Engineer: The target is elongation factor P: MRRSIETACLAFAAVLPAGGAQAAIPFFNATCPGAIEVHADEGGPIFVNGREARLRRFNDNYYEARSGEVTISLTIRPDGSPDVSYTGKGRANGVCRIKAAPAGGT

The starting nanobody, numbered sequentially along its chain, is: ELQLVESGGGLVQAGGSLTVSCAASGFTLSMYGIYWSRQAPGKERELVATINRLGNKFYADTVKGRFTISRDNAKNTLYLQMNSLKPEDTAMYYCARFEMVEDSPSYWGQGTQVTVSG

Backbone model:
């Protein structure tokens, strides 16, 4: 006679560590100066004006995405949010604005 | 082995609808970021729509509201439903898989031609 353990298992809201390992590129959209639009899917790819950029990972929190003369610099903050800037032709550079994710659009 | 095969392209009248499909083999589609791109004659390949492994979708502005990307995990198949087609949508449509973070050459299918007359 074997005992079955009916683990009335609780969903301990296992306290997931806040700010755990956010090692991957987040999903985001950004607008950079010079009419440059950036889209990233989670973990990549990254698109610059609709063109897939050549993505380079320096570490889990810093990436560069290159498309032509544009280089997008992506830093992932400890909370997983993206910090995005660009460099372009003629040493053009600037900070990109992250678009609000929940566009409840029509 | 690893394959992406697009199908369902054809000639369609402006204002019409068409669904193209991408059957994946050699890997599990839902484990990767997958997307549709298109290339019209004389133009560079451009993004159309993405669906990531979490199901988040993105659409290029030129197709938003008219095209719908979806995935059937049981059939390991990606779909693009195209409504209100315009002559500007005429292109070879490719599905692509992204995996490589450091060197982002997507793996591409052969493409399926969509021609919109009108």
């Amino acid at each position: 006679m074997r005992r079955s353990i009916e683990t009335a298992c609780l969903a301990f809201a296992a306290v997931l560590p806040a700010g755990g390992a956010q090692a991957a590129i987040p999903f985001f959209n950004a607008t950079c100066p010079g009419a440059i639009e950036v889209h990233a899917d989670e973990g990549g790819p990254i698109f610059v004006n609709g063109r897939e950029a050549r993505l380079r990972r320096f570490n889990d929190n810093y990436y560069e995405a290159r498309s032509g003369e544009v280089t997008i610099s992506l830093t992932i903050r400890p909370d997983g949010s993206p910090d995005v800037s660009y460099t372009g032709k003629g040493r053009a550079n600037g900070v990109c604005r992250i678009k609000a994710a929940p566009a409840g659009g029509t | 082995e690893l394959q992406l095969v697009e199908s369902g392209g054809g000639l369609v009248q402006a204002g019409g609808s068409l669904t193209v499909s991408c059957a994946a083999s050699g890997f599990t589609l839902s484990m990767y970021g997958i997307y549709w791109s298109r290339q019209a004659p004389g133009k560079e390949r451009e993004l159309v729509a993405t669906i990531n492994r979490l199901g988040n979708k993105f659409y290029a502005d030129t197709v938003k509201g008219r095209f719908t990307i979806s995935r059937d995990n049981a059939k390991n198949t990606l779909y693009l439903q195209m409504n209100s087609l315009k002559p500007e949508d005429t292109a070879m449509y490719y599905c692509a898989r992204f995996e490589m973070v450091e060197d982002s050459p997507s793996y591409w299918g052969q493409g399926t031609q969509v021609t919109v007359s009108g």

Analyst: All structures and binding effects here are computed, and would need experiments to confirm them.

Engineer: Would the binder hold the target less well with leucine in place of its Arg53?

Analyst: Yes, less well, by prediction. Arg53, in CDR2, forms a salt bridge with target Glu42. Leucine has no charge to offer, which may explain the loss, though the variant has no reliable pose to inspect.

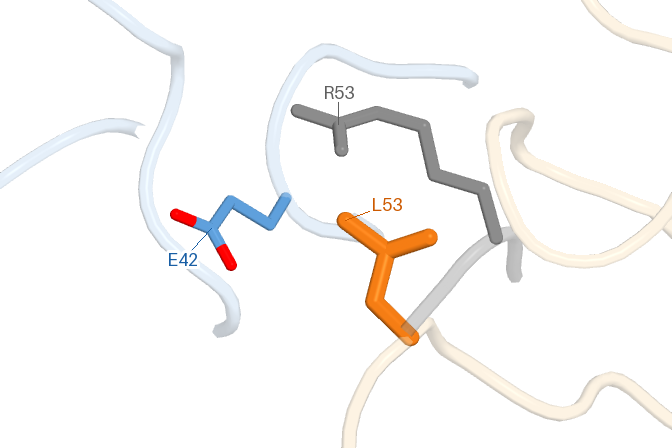
Leucine (orange) in place of binder Arg53 (gray), with target Glu42 (blue). Here and below, any dashes link polar atoms that lie close in one sampled model; the description keeps to bonds found in a majority of the models.

Engineer: With histidine in place of binder Tyr35 and aspartate in place of Ser104, is binding tighter or looser?

Analyst: Far looser in the prediction, with no settled pose. Tyr35, in CDR1, rests against target Pro45 and Phe47 and hydrogen-bonds to Glu52, while binder Ser104, in CDR3, has no steady contact. The smaller histidine may not span that patch, but either substitution could contribute.

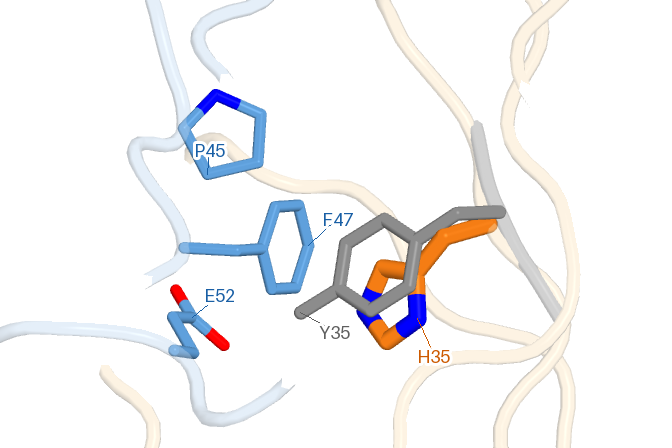
Histidine in place of Tyr35, overlaid on the earlier pose, with target Pro45, Phe47 and Glu52.

Engineer: What is the verdict on leucine in place of binder Tyr35, with tyrosine in place of Glu102?

Analyst: Very unfavourable; predicted binding drops sharply, and the placement is uncertain. Leucine lacks both the ring and the hydroxyl that Tyr35 uses. Binder Glu102, in CDR3, has no lasting target contact to lose, yet its replacement may still matter.

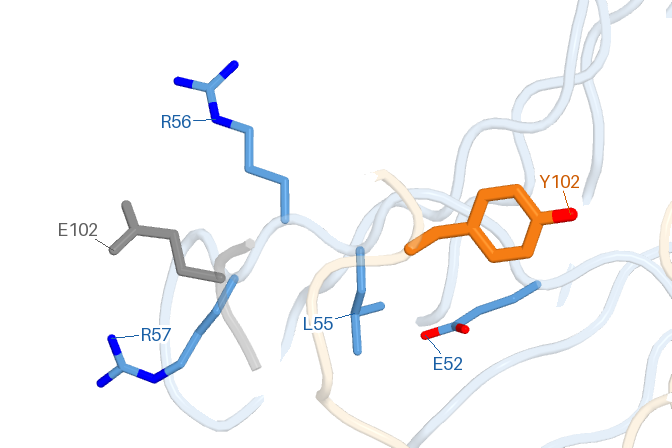
Tyrosine in place of Glu102, overlaid on the earlier pose, with target Glu52, Leu55, Arg56 and Arg57.

Engineer: Would tyrosine in place of binder Thr50 weaken binding?

Analyst: Yes, it is expected to. This CDR2 threonine sits against target Asp41 and hydrogen-bonds to it. Tyrosine keeps a hydroxyl but carries it much farther out, on a bulky ring. Crowding is plausible, though no dependable pose confirms it.

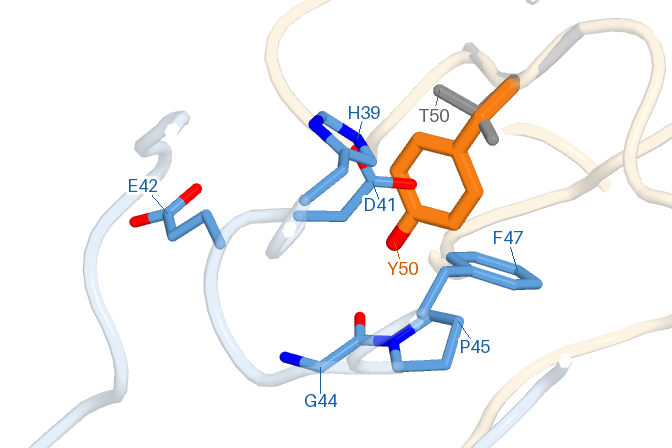
Tyrosine in place of Thr50, overlaid on the earlier pose, with target residues including His39, Asp41 and Phe47.

Engineer: Does valine in place of binder Phe98 tighten or loosen binding?

Analyst: It loosens modelled binding greatly and leaves the pose unresolved. Phe98, in CDR3, covers target Gly44, Pro45 and Leu55. Valine is also hydrophobic, but probably too short to cover that surface.

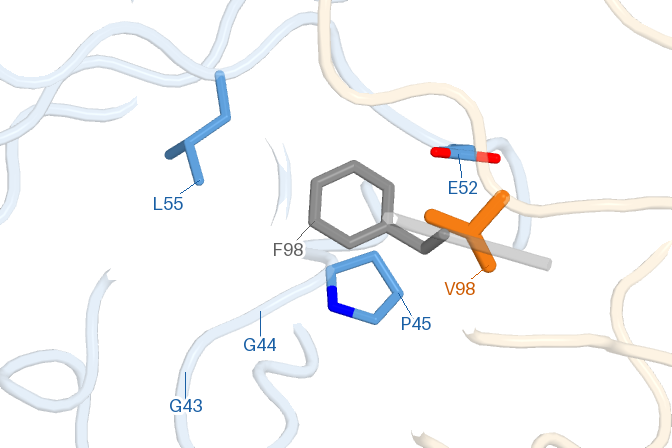
Valine in place of Phe98, with target Gly43, Gly44, Pro45, Glu52 and Leu55.

Engineer: How do you judge asparagine in place of binder Phe58?

Analyst: Strongly unfavourable for computed binding. Phe58, in CDR2, lies against Asn29 and His39 on the target's strands. The variant cannot be placed with confidence, but a small polar amide seems a poor replacement for that broad ring.

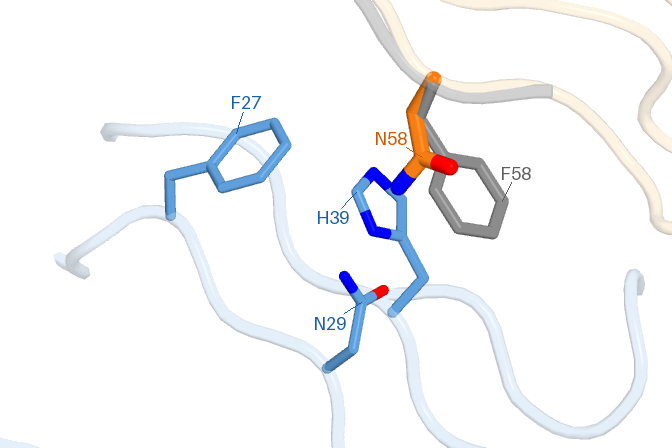
Asparagine in place of Phe58, overlaid on the earlier pose, with target Phe27, Asn29 and His39.

Engineer: Would valine in place of binder Phe58 bind less well than the current lead?

Analyst: Yes, far less well in the prediction, again without a clear pose. Valine keeps the nonpolar character, so the missing ingredient may be the ring's reach toward target Asn29 and His39.

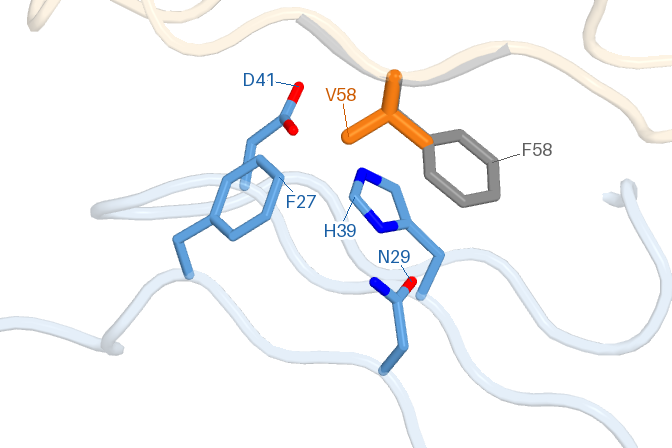
Valine in place of Phe58, overlaid on the earlier pose, with target Phe27, Asn29, His39 and Asp41.

Engineer: Is binding tighter or looser with phenylalanine in place of binder Tyr35 and leucine in place of Phe58?

Analyst: Looser, as modelled. The first substitution removes the hydroxyl that bonds to target Glu52, and the second removes the ring beside target Asn29 and His39. The new contacts are uncertain, and this trial cannot separate the effects.

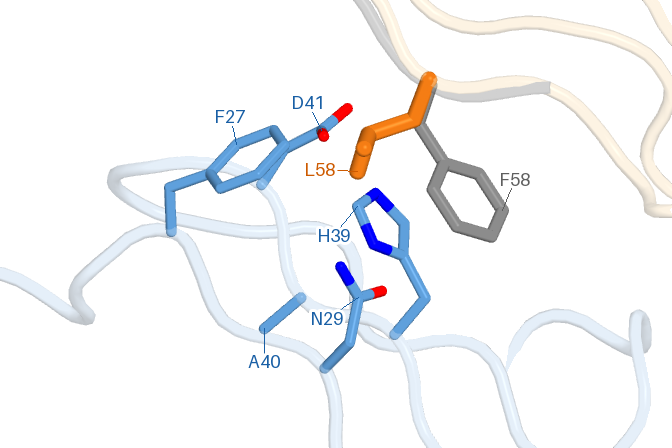
Leucine in place of Phe58, overlaid on the earlier pose, with target residues including Phe27, Asn29 and His39.

Engineer: What verdict does aspartate in place of binder Asn56 get?

Analyst: Neutral; predicted binding is about level. Both side chains touch target Phe27 from CDR2, suggesting that their similar shape matters more than the charge. The starting design remains the current lead.

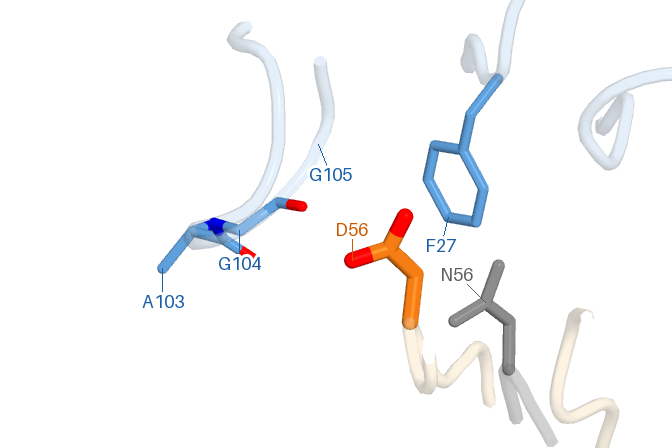
Aspartate in place of Asn56, with target Phe27, Ala103, Gly104 and Gly105.

Engineer: Would threonine in place of binder Phe58 reduce binding?

Analyst: Yes, the computed loss is large, and no trustworthy pose emerges. Threonine is short and branched like valine, and likely cannot reproduce the ring's fit against target Asn29 and His39.

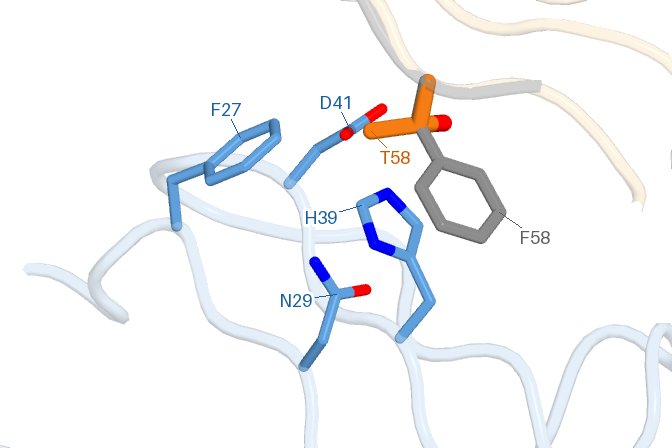
Threonine in place of Phe58, overlaid on the earlier pose, with target Phe27, Asn29, His39 and Asp41.

Engineer: Does asparagine in place of binder Gly33 give a tighter or looser complex?

Analyst: Tighter, by prediction. The CDR1 glycine makes no steady contact, whereas asparagine hydrogen-bonds to the backbone of target Glu42 and Gly44, plausibly anchoring that stretch. Binder Asn52 also gains packing and a hydrogen bond with target Asp41, while binder Thr50 loses its packing there. This variant becomes the current lead.

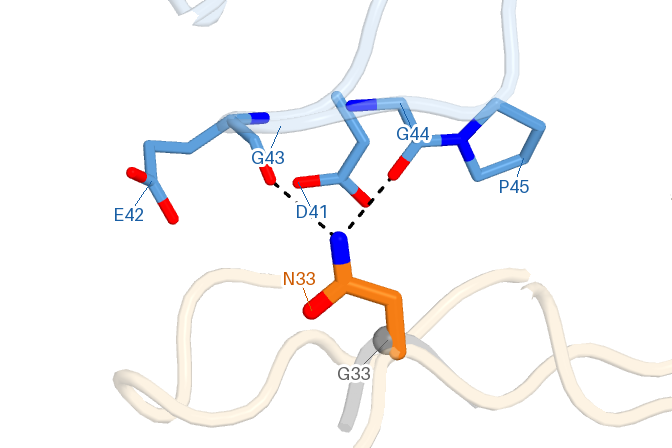
Asparagine in place of Gly33, with target Asp41 through Pro45.

Engineer: What is your verdict on histidine in place of binder Leu54, with isoleucine in place of Lys57?

Analyst: Favourable; predicted binding rises, and both CDR2 substitutions carry forward. Leucine only rests against target Glu42, while histidine hydrogen-bonds to it. Position 57 grazes target Phe27 either way, and binder Thr50 loses its hydrogen bond to target Asp41. A polar partner may suit the glutamate, but neither substitution can take sole credit.

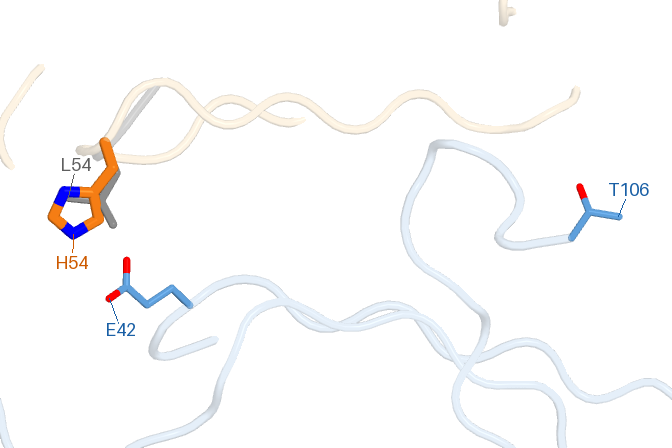
Histidine in place of Leu54, with target Glu42 and Thr106.

Engineer: Would methionine in place of binder Phe58 bind less well than the current lead?

Analyst: Yes, modelled binding falls. Methionine keeps target His39 but trades Asn29 for Phe27. Binder Phe98 gains contact with target Gly43, and binder Asp103 with target Arg54, apparently without compensating. A flexible chain may fit less snugly than a flat ring.

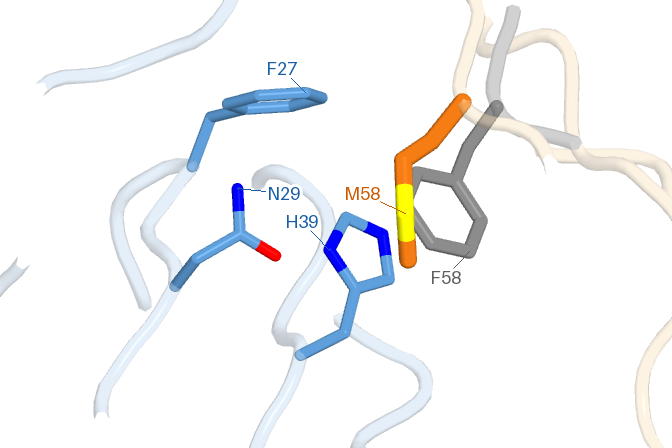
Methionine in place of Phe58, with target Phe27, Asn29 and His39.

Engineer: Is binding tighter or looser with tyrosine in place of binder Phe98 and aspartate in place of Ser106?

Analyst: Neither; the prediction is about the same. Tyrosine still covers target Gly44 and Pro45. Also in CDR3, aspartate replaces serine's hydrogen bond to target Glu52 with a nearby like charge. Binder Tyr35 loses target Pro45, and binder Met100 loses target Arg57 and Tyr63. A new salt bridge from binder Asp103 to target Arg54 may offset these costs. Neither substitution is kept.

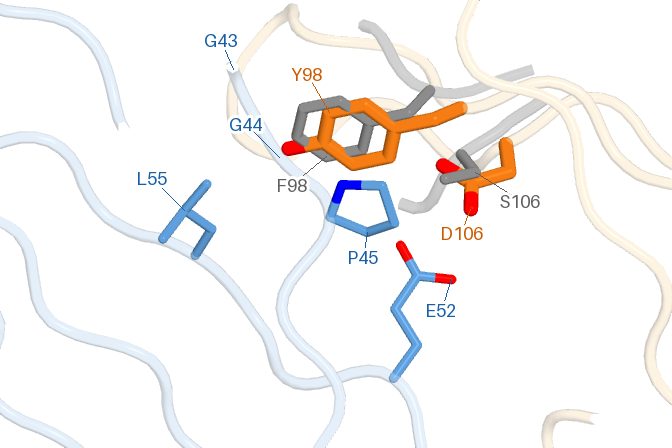
Tyrosine in place of Phe98 and aspartate in place of Ser106, with target Gly43, Gly44, Pro45, Glu52 and Leu55.

Engineer: How do you rate glutamine in place of binder Phe58, with phenylalanine in place of Met100?

Analyst: Very unfavourable; expected binding falls steeply. Glutamine touches target Phe27 and His39, giving up Asn29. Position 100, in CDR3, meets target Leu55, Arg57 and Tyr63 with either side chain. Earlier trials make the lost ring at 58 a suspect, but the other substitution is not tested alone.

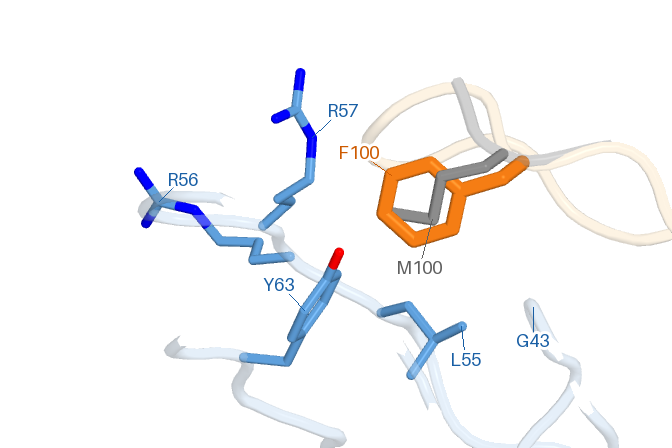
Phenylalanine in place of Met100, with target Gly43, Leu55, Arg56, Arg57 and Tyr63.

Engineer: Would threonine in place of binder Asn52 weaken binding?

Analyst: No, it is predicted to bind better. The CDR2 asparagine touches and hydrogen-bonds to target Asp41. Threonine nestles against target Phe27, Asp41 and Glu42, bonding to Glu42 instead. Binder Thr50 regains its bond and packing with target Asp41, and binder His54 settles against target Glu42. A compact side chain with both methyl and hydroxyl seems to suit this aromatic and acidic patch. It joins the current lead.

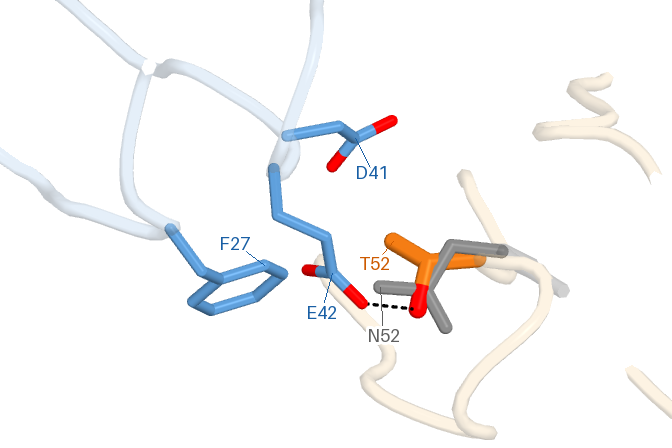
Threonine in place of Asn52, with target Phe27, Asp41 and Glu42.

Engineer: Does tyrosine in place of binder Phe98, on its own, tighten or loosen binding?

Analyst: Neither; computed binding is similar, so the current lead stands. The ring stays on target Gly44 and Pro45 but loses Leu55, suggesting that the glycine and proline surface matters more.

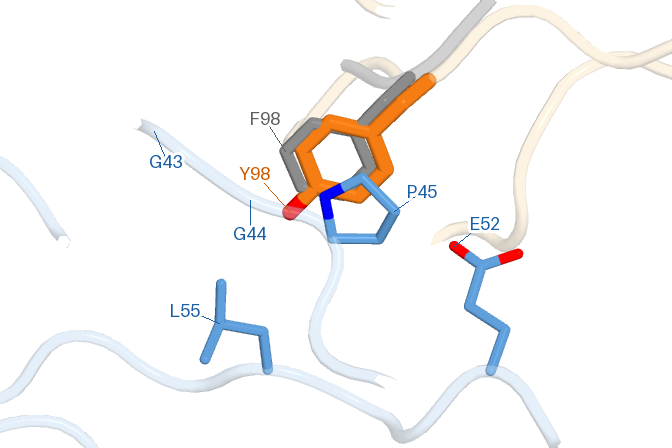
Tyrosine in place of Phe98, with target Gly43, Gly44, Pro45, Glu52 and Leu55.

Engineer: What verdict would you give asparagine in place of binder Asp103?

Analyst: Neutral; modelled binding is flat, and aspartate stays. In this design either CDR3 residue only brushes target Arg54, so the charge probably contributes little.

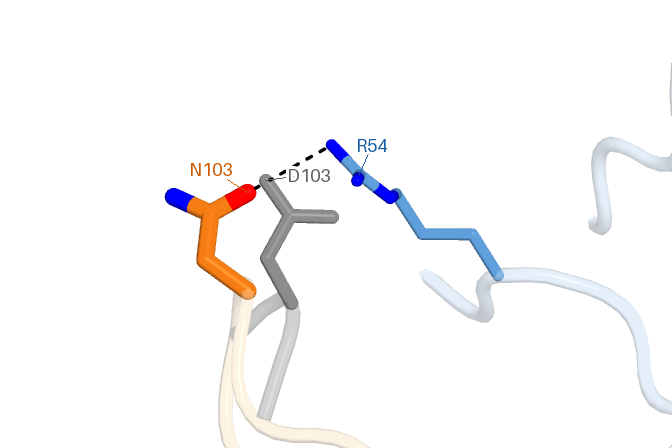
Asparagine in place of Asp103, with target Arg54.

Engineer: Would leucine in place of binder Phe58, alone, bind less well than the current lead?

Analyst: Yes, far less well, by prediction. Leucine retains target His39 but loses Asn29, and binder Thr50 parts from target Phe47. Hydrophobic bulk apparently cannot stand in for the flat ring.

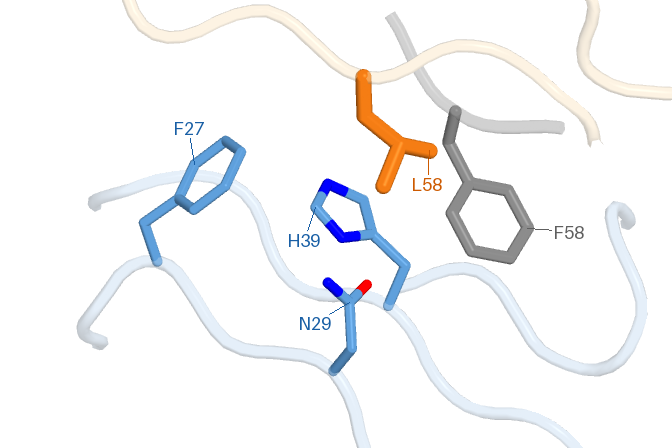
Leucine in place of Phe58, with target Phe27, Asn29 and His39.

Engineer: Which design ranks highest overall?

Analyst: The one with asparagine in place of Gly33, threonine in place of Asn52, histidine in place of Leu54 and isoleucine in place of Lys57. It has a confidently modelled interface and is predicted to bind far better than the start: ELQLVESGGGLVQAGGSLTVSCAASGFTLSMYNIYWSRQAPGKERELVATITRHGNIFYADTVKGRFTISRDNAKNTLYLQMNSLKPEDTAMYYCARFEMVEDSPSYWGQGTQVTVSG

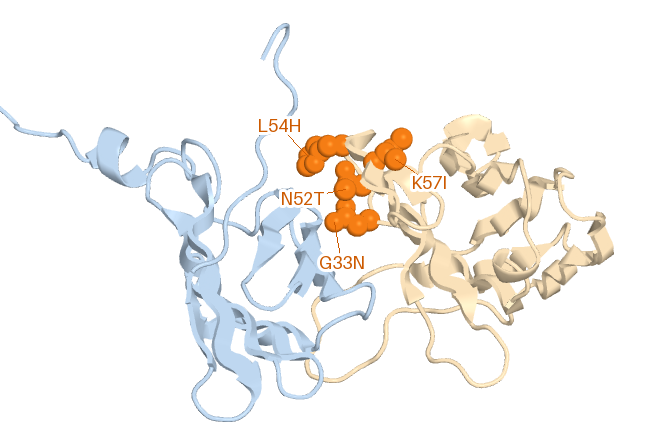
The final complex, with the target pale blue, the binder pale orange and side chains that differ from the start as orange spheres.

Engineer: What does this target want from a binder?

Analyst: The predictions favour aromatic rings against its strands: phenylalanine at binder position 58, phenylalanine or tyrosine at 98, and probably tyrosine at 35, which is only changed alongside other substitutions. Around target Asp41 through Gly44 they favour hydrogen-bonding partners, namely binder Asn33, Thr50, Thr52 and His54, the last assessed only together with Ile57. Arginine outranks leucine at 53, although its salt bridge is absent from the final interface.

Binder Asn56, Met100 and Ser106 add further contacts. In the framework, unvaried here, binder Glu44 pairs with target Arg51, and binder Leu47 meets target Phe47 and Gly50.

Swapping asparagine and aspartate at binder positions 56 or 103 makes little predicted difference. The predictions argue against a bulky ring at 50, a small side chain at 98 and, most consistently, giving up the ring at 58.